Side-chain swaps in a minibinder against a DUF7832 domain-containing protein

The target is a DUF7832 domain-containing protein from Gammaproteobacteria.

Target sequence: MSKTYAKLQLHGEDRNAEKLGAYIAWLIANDLMSDYQIKVCGADIAMVRMQAMTGPAFLTTVLDGEFKQSQLNDLGQLFSEHYFMTDKYTEDYGSCQYEGDDEWHRFDELSPKISAAFRLWKQPATKKGMAKIIQFPFGKKR

Starting binder sequence: MSREEATRRFREEVGRLLRRMERTMEAYEELFRKGEADEEIARAYRRRSDEFVEEIERAIREYLAAQ

Structure prediction before any mutation:
Amino acid sequence: MSKTYAKLQLHGEDRNAEKLGAYIAWLIANDLMSDYQIKVCGADIAMVRMQAMTGPAFLTTVLDGEFKQSQLNDLGQLFSEHYFMTDKYTEDYGSCQYEGDDEWHRFDELSPKISAAFRLWKQPATKKGMAKIIQFPFGKKR
Amino acid sequence: MSREEATRRFREEVGRLLRRMERTMEAYEELFRKGEADEEIARAYRRRSDEFVEEIERAIREYLAAQ
């Protein structure tokens, strides 16, 4: 059963279409969608990559307001659980200064922050964290 | 706003618009190479290209209005 990462909130103070949609647009731009999702909605994915459809519009009209684990490939799932499902994405999104209505202007400010987090997370853990994870998680069960 | 500041804003905005259009072009070219650029995709690409032209024209008008 696929895990739900988030659902679209259209009303009130918890409106999140822009926040969720921008992250999904970044996932699409970085080839992190699942093969199945590409097969069933590849034309819409292509339109987002061409910036002919916004991420919020894709979330709303193509994903029916539900952002799910099964929509992503393995790498996308791992990163999203590290970054999106923690405070990290919310902090980066909140650090953006653009307050206008142009989704792609917002994306231009936000996308580099997500990409930097992604690149940092992808660094071989042996430089810093992977050797610790391999070594310390097994030892720490003690 | 000073002419110097208006010039800087114009260059930054045009630079942003050019980079966006470059990404759009690269995405379309990849789809075309893969044989995945059907008529709907080509129409979306043309619409995005028309929007880019309008965005550049608006940036030019704002720059000139600040002179």

Every structure and binding outcome described here is a computational prediction, and none comes from an assay.

The Thr24Asn variant is predicted to bind the target less tightly than the baseline, which for now is the starting design. Thr24, on the binder's first helix, rests against the target's Met50 and forms a hydrogen bond to its backbone. Threonine suits this double job, with a hydroxyl for the bond and a methyl group for nonpolar contact. Asparagine can also form hydrogen bonds, but it lacks the methyl and holds its polar atoms farther out, which may spoil the fit. The variant cannot be placed reliably on the target, so its own contacts are unknown. Thr24 stays.

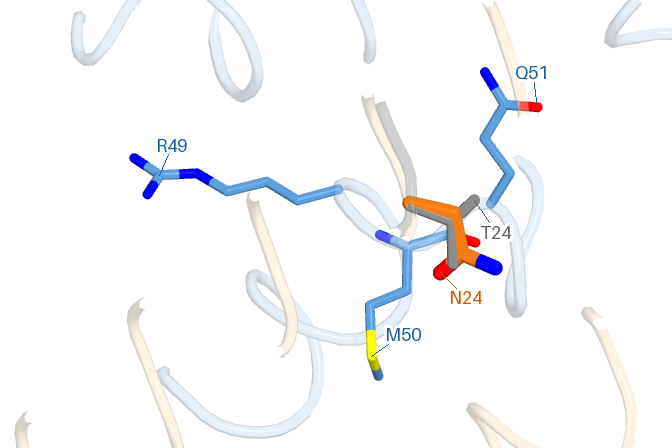
Thr24Asn is shown near the target's Arg49, Met50 and Gln51, with the old side chain gray, the new one orange and target residues blue. Here and below, any dashes link polar atoms that lie close in one sampled model; the discussion ignores those that don't recur across predictions.

Relative to the baseline, the pair Arg20Tyr and Arg48Ile weakens the predicted association. The binder's Arg20, on the first helix, hydrogen-bonds to the target's Gln51 and lies against Trp104 and Asp108. Arg48, on the second helix, only grazes the target's Met50 and Gln51. The swaps replace long, flexible, charged side chains with a rigid ring and a short, branched hydrocarbon. No dependable bound structure emerges, and either swap could be responsible. Neither is kept.

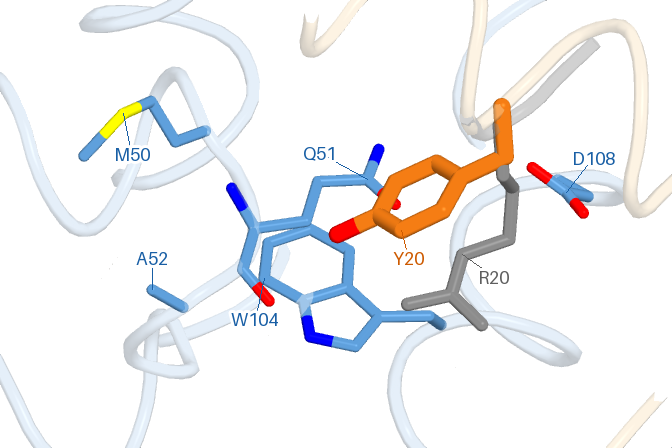
Arg20Tyr is overlaid on the earlier design's pose, with the target's Met50, Gln51, Ala52, Trp104 and Asp108.

Should the binder carry Arg16Asn and Ala27Leu, its affinity is expected to fall. Both positions are on the first helix. Arg16 lies against the target's His105 and Asp108 and forms a salt bridge with the latter, while Ala27 fits against the target's Arg49 and Met50. Asparagine has neither the reach nor the charge of arginine, and leucine may be too bulky for the space alanine occupies. Both explanations are plausible, but the variant's binding mode is uncertain and the swaps come together. The baseline is unchanged.

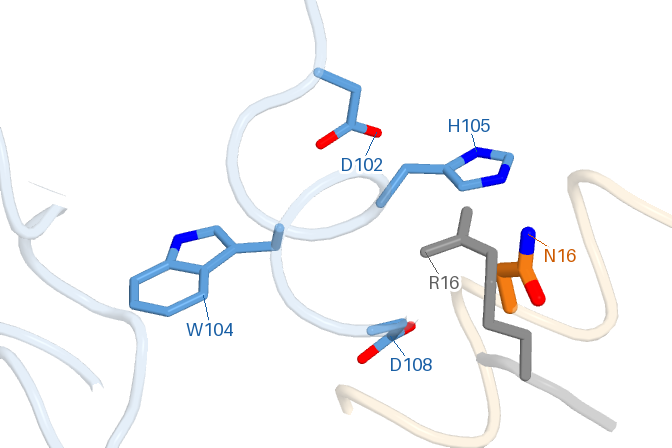
Arg16Asn is shown with the target's Asp102, Trp104, His105 and Asp108.

Arg20Gln likely favors complex formation, and by a wide margin. Where the binder's Arg20 hydrogen-bonds to the target's Gln51, the shorter, neutral Gln20 nestles against Gln51 and Trp104 and bonds to the Trp104 backbone. The surrounding contacts reorganize too. The binder's Arg16 and Arg23 give up their salt bridges to the target's Asp108, and Arg19 takes over as its partner. On the second helix, Arg48 gains hydrogen bonds to both the side chain and the backbone of Gln51.

One reading is that the starting design crowds too much positive charge into this region, and that glutamine lets the remaining arginines settle into better positions. Removing charge is probably only part of the story, since neutral tyrosine brings no such gain alongside Arg48Ile. This variant becomes the baseline.

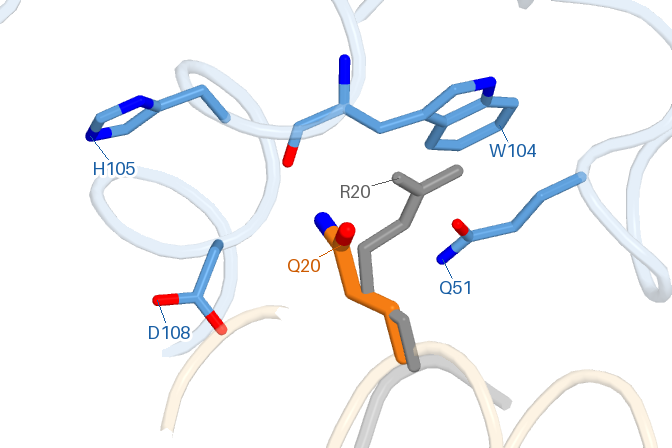
Arg20Gln is shown with the target's Gln51, Trp104, His105 and Asp108.

The variant with Tyr28Asn and Glu40Asp is predicted to bind much less tightly than the new baseline. Tyr28, on the binder's first helix, covers part of the target's Met50, and Glu40, on the second, lies against Met47. Asn28 still touches Met50, though it has far less nonpolar surface to offer. The shorter Asp40 leaves Met47 and only brushes the target's Gly42 and Ala46.

The binder also shifts on the target. Its Arg23 picks up contacts with Gln51, Trp104 and Asp108, while Arg16 leaves His105 and Asp108 and Arg19 loses its salt bridge. Poorer coverage of the methionines may loosen the whole arrangement, although the contribution of each swap is unknown. Both are dropped.

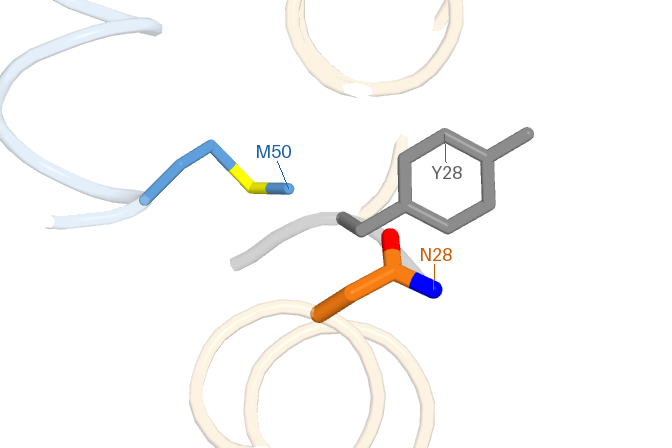
Tyr28Asn is shown beside the target's Met50.

Compared with the baseline, Arg48Tyr greatly weakens the computed association. By now the binder's Arg48 hydrogen-bonds to the side chain and backbone of the target's Gln51 and lies against Gln51 and Trp104. Arginine's flexible chain ends in a group that can donate hydrogen bonds in several directions, which a tyrosine hydroxyl on a stiff ring cannot reproduce. The variant has no trustworthy placement, and losing this attachment is a likely cause. A residue that looks marginal in the starting design can matter a good deal once its surroundings change. Arg48 is retained.

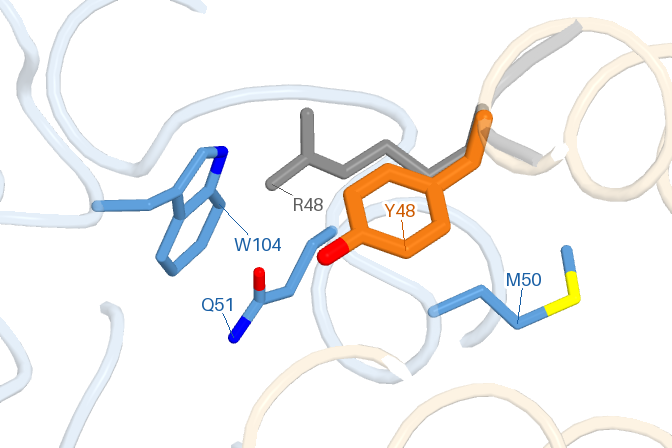
Arg48Tyr is overlaid on the earlier design's pose, with the target's Met50, Gln51 and Trp104.

If the binder carries Arg23Ala, its predicted affinity rises. Having lost its salt bridge, Arg23 on the first helix merely skims the target's Ala29, Arg49 and Phe107. Ala23 keeps just a light touch on Arg49, so no new contact accounts for the gain. The benefit may come from removing a large, underused positive side chain near the target's positive Arg49, and from alanine's strong tendency to form helices. Ala23 joins Gln20 in the baseline.

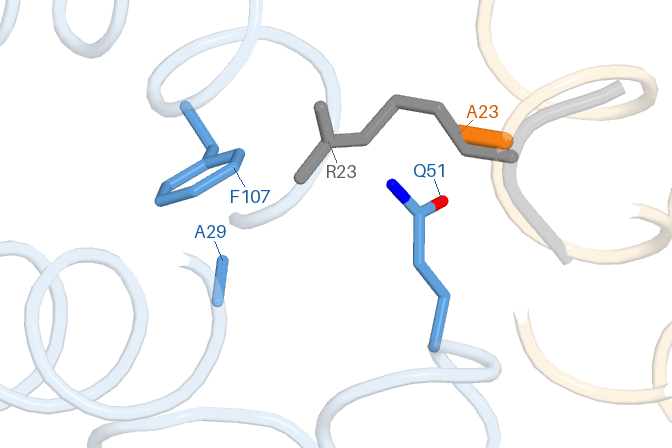
Arg23Ala is shown with the target's Ala29, Gln51 and Phe107.

Glu40Trp together with Tyr45Trp likely disfavors complex formation strongly. Both positions are on the binder's second helix, where Glu40 meets the target's Met47 and Tyr45 sits at the fringe of Met50. Aromatic rings often pair well with methionine, but only when there is room for them. Adding this much bulk may keep the helix from seating, though the bound structure is too uncertain to show that or to single out either tryptophan. The baseline stands.

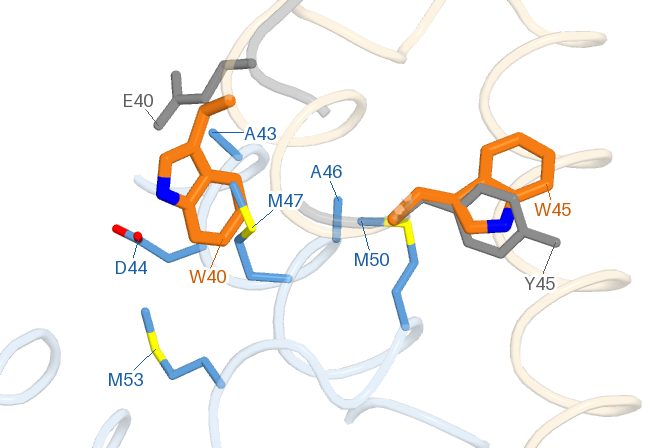
Glu40Trp and Tyr45Trp are overlaid on the earlier design's pose, with the target's Ala43, Asp44, Ala46, Met47, Met50 and Met53.

The variant with Gln20Leu and Ser49Val is predicted to bind more tightly than the baseline. Leucine cannot make glutamine's side-chain bond to the backbone of the target's Trp104. Instead, Leu20 fits against Gln51, Trp104 and Asp108, and its own backbone hydrogen-bonds to Gln51. The binder's Leu31 and Tyr45 also settle onto the target's Met50.

A medium-sized nonpolar side chain beside the tryptophan ring is an appealing explanation, particularly as the binder's position 49, on the second helix, makes no lasting target contact as either serine or valine. Still, Val49 could act through the binder's own structure, so the gain belongs to the pair. Both swaps enter the baseline.

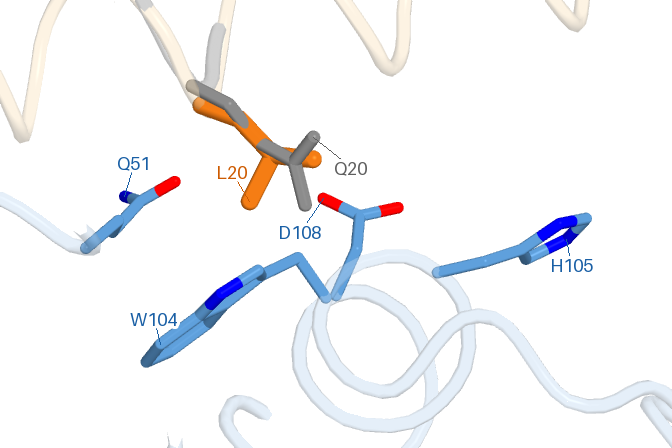
Gln20Leu is shown with the target's Gln51, Trp104, His105 and Asp108.

Against this baseline, Arg9Lys leaves the predicted association about the same. Position 9 lies early in the binder's first helix, and neither side chain stays in touch with the target. Exchanging one positive residue for another away from the interface would be expected to matter little. The baseline keeps Arg9.

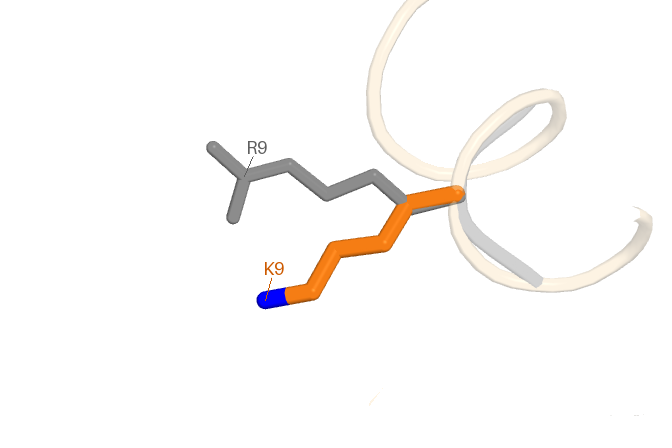
Arg9Lys is shown with no target residue near enough to draw.

Should the binder carry Ala23Thr, its affinity is expected to drop sharply. Ala23 lightly touches the target's Arg49 and Gln51, whereas Thr23 presses against Arg49. Elsewhere, the binder's Arg16 gains a salt bridge to Asp108, Ala27 reaches Ala46 and Leu31 reaches Ala43. In exchange, Arg16 leaves His105, Arg19 loses its salt bridge and the Leu20 backbone loses its bond to Gln51. Threonine branches close to the backbone and, in this setting, may nudge the helix out of its preferred position. New contacts do not necessarily repay those they displace. Ala23 remains.

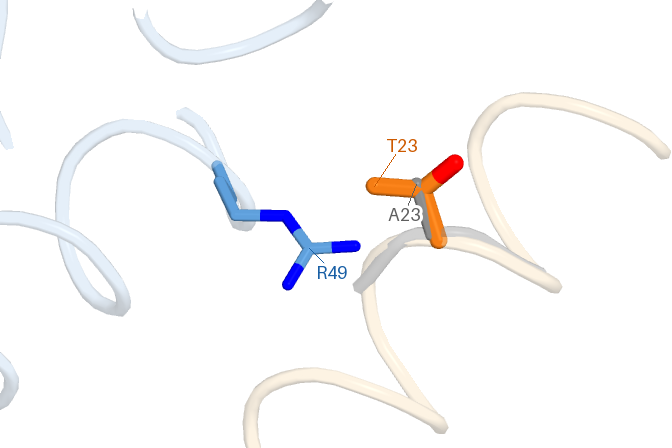
Ala23Thr is shown beside the target's Arg49, with the old binder overlaid on the new pose.

Leu20Gln combined with Ala23Thr likely disfavors complex formation. Gln20 restores the bond to the backbone of the target's Trp104, but gives up leucine's contact with Asp108 and the backbone bond to Gln51. The binder's Arg48 also loses its bond to the Gln51 side chain. Here Thr23 only skims Arg49 and Gln51, much as alanine does. The predicted loss is smaller than with Ala23Thr alone, which suggests that threonine's effect depends on its neighbors. Neither swap is adopted.

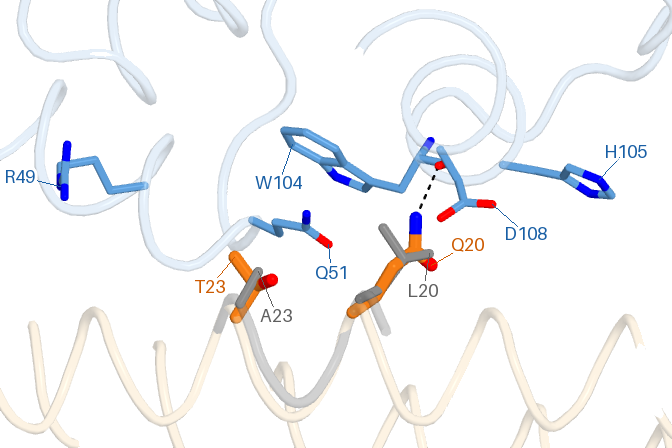
Leu20Gln and Ala23Thr are shown with the target's Arg49, Gln51, Trp104, His105 and Asp108.

The Arg19Lys variant is modelled as binding less tightly than the baseline. At this first-helix position, both arginine and lysine form a salt bridge with the target's Asp108, so the contacts do not explain the difference. Arginine's broad, flat tip may engage the carboxylate with better geometry. The same exchange that is neutral at position 9 has a cost at the interface, and Arg19 stays.

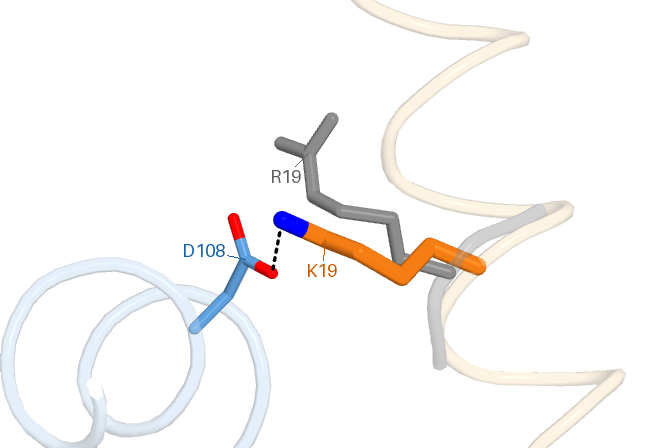
Arg19Lys is shown beside the target's Asp108.

Relative to the baseline, Leu20Gln with Leu31Ile severely weakens the predicted association. The binder's Leu20 sits against the target's Gln51, Trp104 and Asp108, while Leu31, farther along the first helix, covers Ala46 and Met50. Isoleucine is the same size as leucine but branches nearer the backbone. No reliable complex is obtained. Since glutamine at position 20 serves well in earlier baselines, the trouble may lie in altering both ends of this contact surface at once. Both leucines are kept.

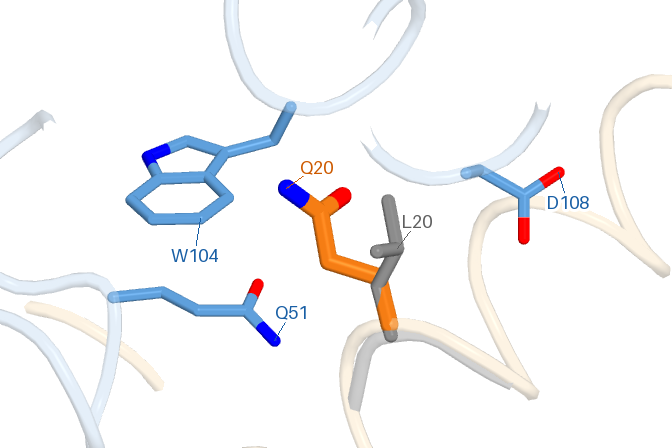
Leu20Gln is overlaid on the earlier design's pose, with the target's Gln51, Trp104 and Asp108.

With Ala23Thr and Leu31Ile, the binder's affinity is expected to hold roughly steady. Ile31 preserves leucine's contacts with the target's Ala46 and Met50, and Thr23 stays at the edge of Arg49 and Gln51. The bonds from the binder's Leu20 backbone and Arg48 to the Gln51 side chain are lost, with little apparent cost. Each swap appears in a much poorer variant above, yet together they are tolerated, for reasons the contacts leave unclear. Their effects evidently do not simply add. With no gain, the baseline is unchanged.

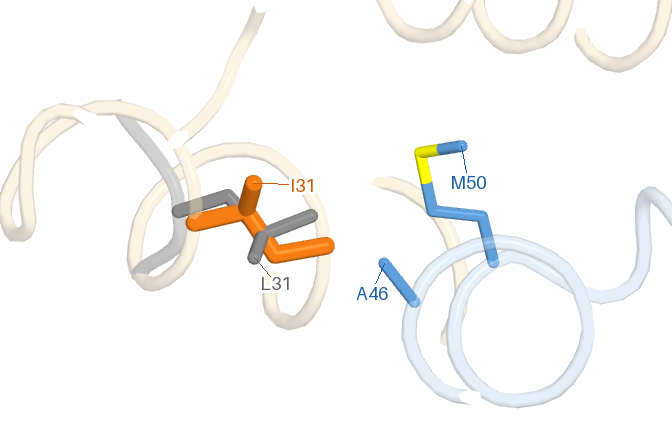
Leu31Ile is shown with the target's Ala46 and Met50.

The pair Arg16Tyr and Glu30Arg likely disfavors complex formation to a large degree. On the binder's first helix, Arg16 lies against the target's His105 and Asp108, and Glu30 forms a salt bridge with the target's Arg49. Tyrosine removes a positive charge near the aspartate, while Arg30 would put like charges together. Both changes work against the target's charge pattern, but the variant has no credible bound structure and the blame cannot be divided. Both are discarded.

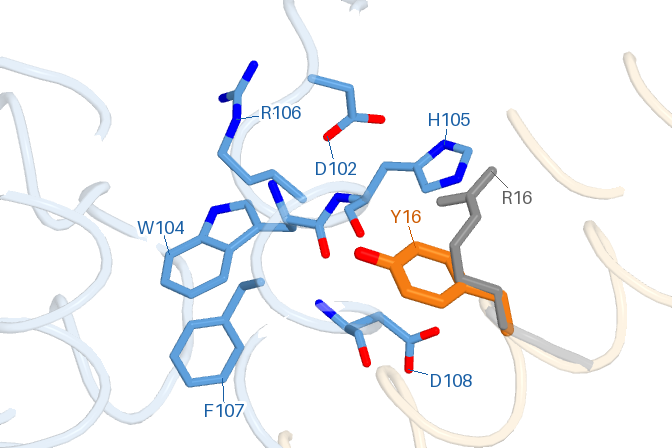
Arg16Tyr is overlaid on the earlier design's pose, with the target's Asp102, Trp104, His105, Arg106, Phe107 and Asp108.

The Glu40Leu variant is predicted to bind far less tightly than the baseline. Glu40, on the binder's second helix, rests against the target's Met47, so leucine might seem a natural partner there. Instead, the binder adopts a different orientation in which Leu40 has no stable target contact. Glutamate may suit this spot because its methylene groups can touch methionine while its charged tip stays in water. That would also fit the losses in the variants carrying shorter aspartate or bulky tryptophan here, though each of those includes another swap. Glu40 stays.

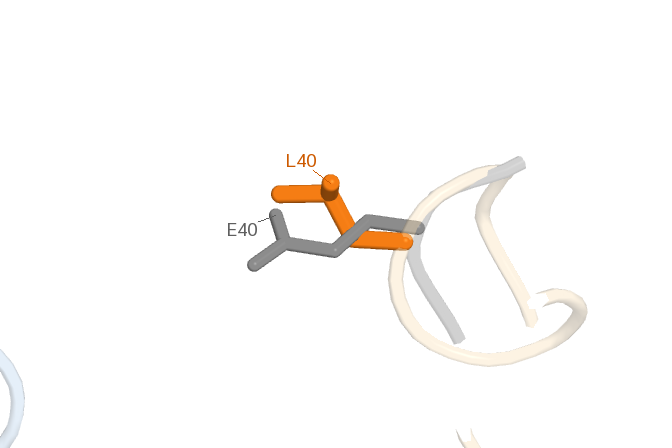
Glu40Leu is shown with the old binder overlaid on the new pose and no target residue near enough to draw.

The best design overall is the baseline established by Gln20Leu and Ser49Val. It differs from the start by Arg20Leu, Arg23Ala and Ser49Val, has a confidently modelled interface, and is predicted to bind far more tightly than the starting design.

Final binder sequence: MSREEATRRFREEVGRLLRLMEATMEAYEELFRKGEADEEIARAYRRRVDEFVEEIERAIREYLAAQ

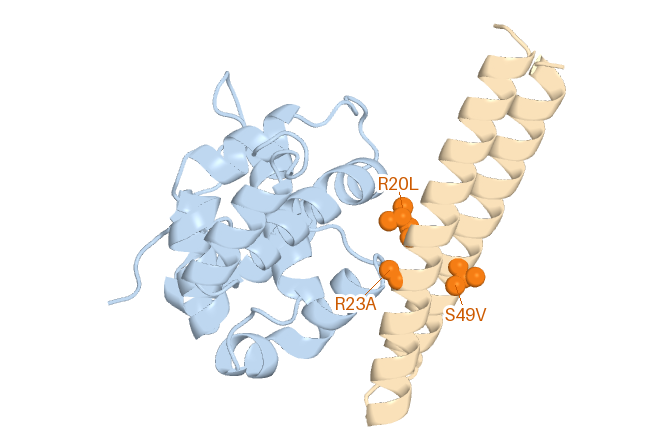
The final complex is shown with the target pale blue, the binder pale orange and the side chains that differ from the start as orange spheres.

The predictions favor a binder that surrounds the target's Met50 with well-fitted, largely nonpolar side chains. Thr24, Ala27, Tyr28 and Leu31 supply these from the first helix, and Ile41 and Tyr45 from the second, with Thr24 also bonding to the Met50 backbone. The target's Met47 is met by Glu40 and the small Ala44. Near the target's Gln51 and Trp104, the favored arrangement is a medium-sized, uncharged residue at binder position 20, leucine in the best design, with Arg48 donating hydrogen bonds to Gln51. The target's charges are matched by Arg19 and Arg16 at Asp108 and by Glu30 at Arg49, while alanine is the safest choice at binder position 23.

The predictions argue against arginine at binder positions 20 and 23, asparagine at 24, lysine at 19, tyrosine at 48 and leucine at 40. Paired swaps also warn, less specifically, against shrinking or enlarging the side chains around the methionines and against disturbing the charge pairs. The binder's Glu55 remains close to the target's like-charged Asp102, and whether relieving that would help is untested.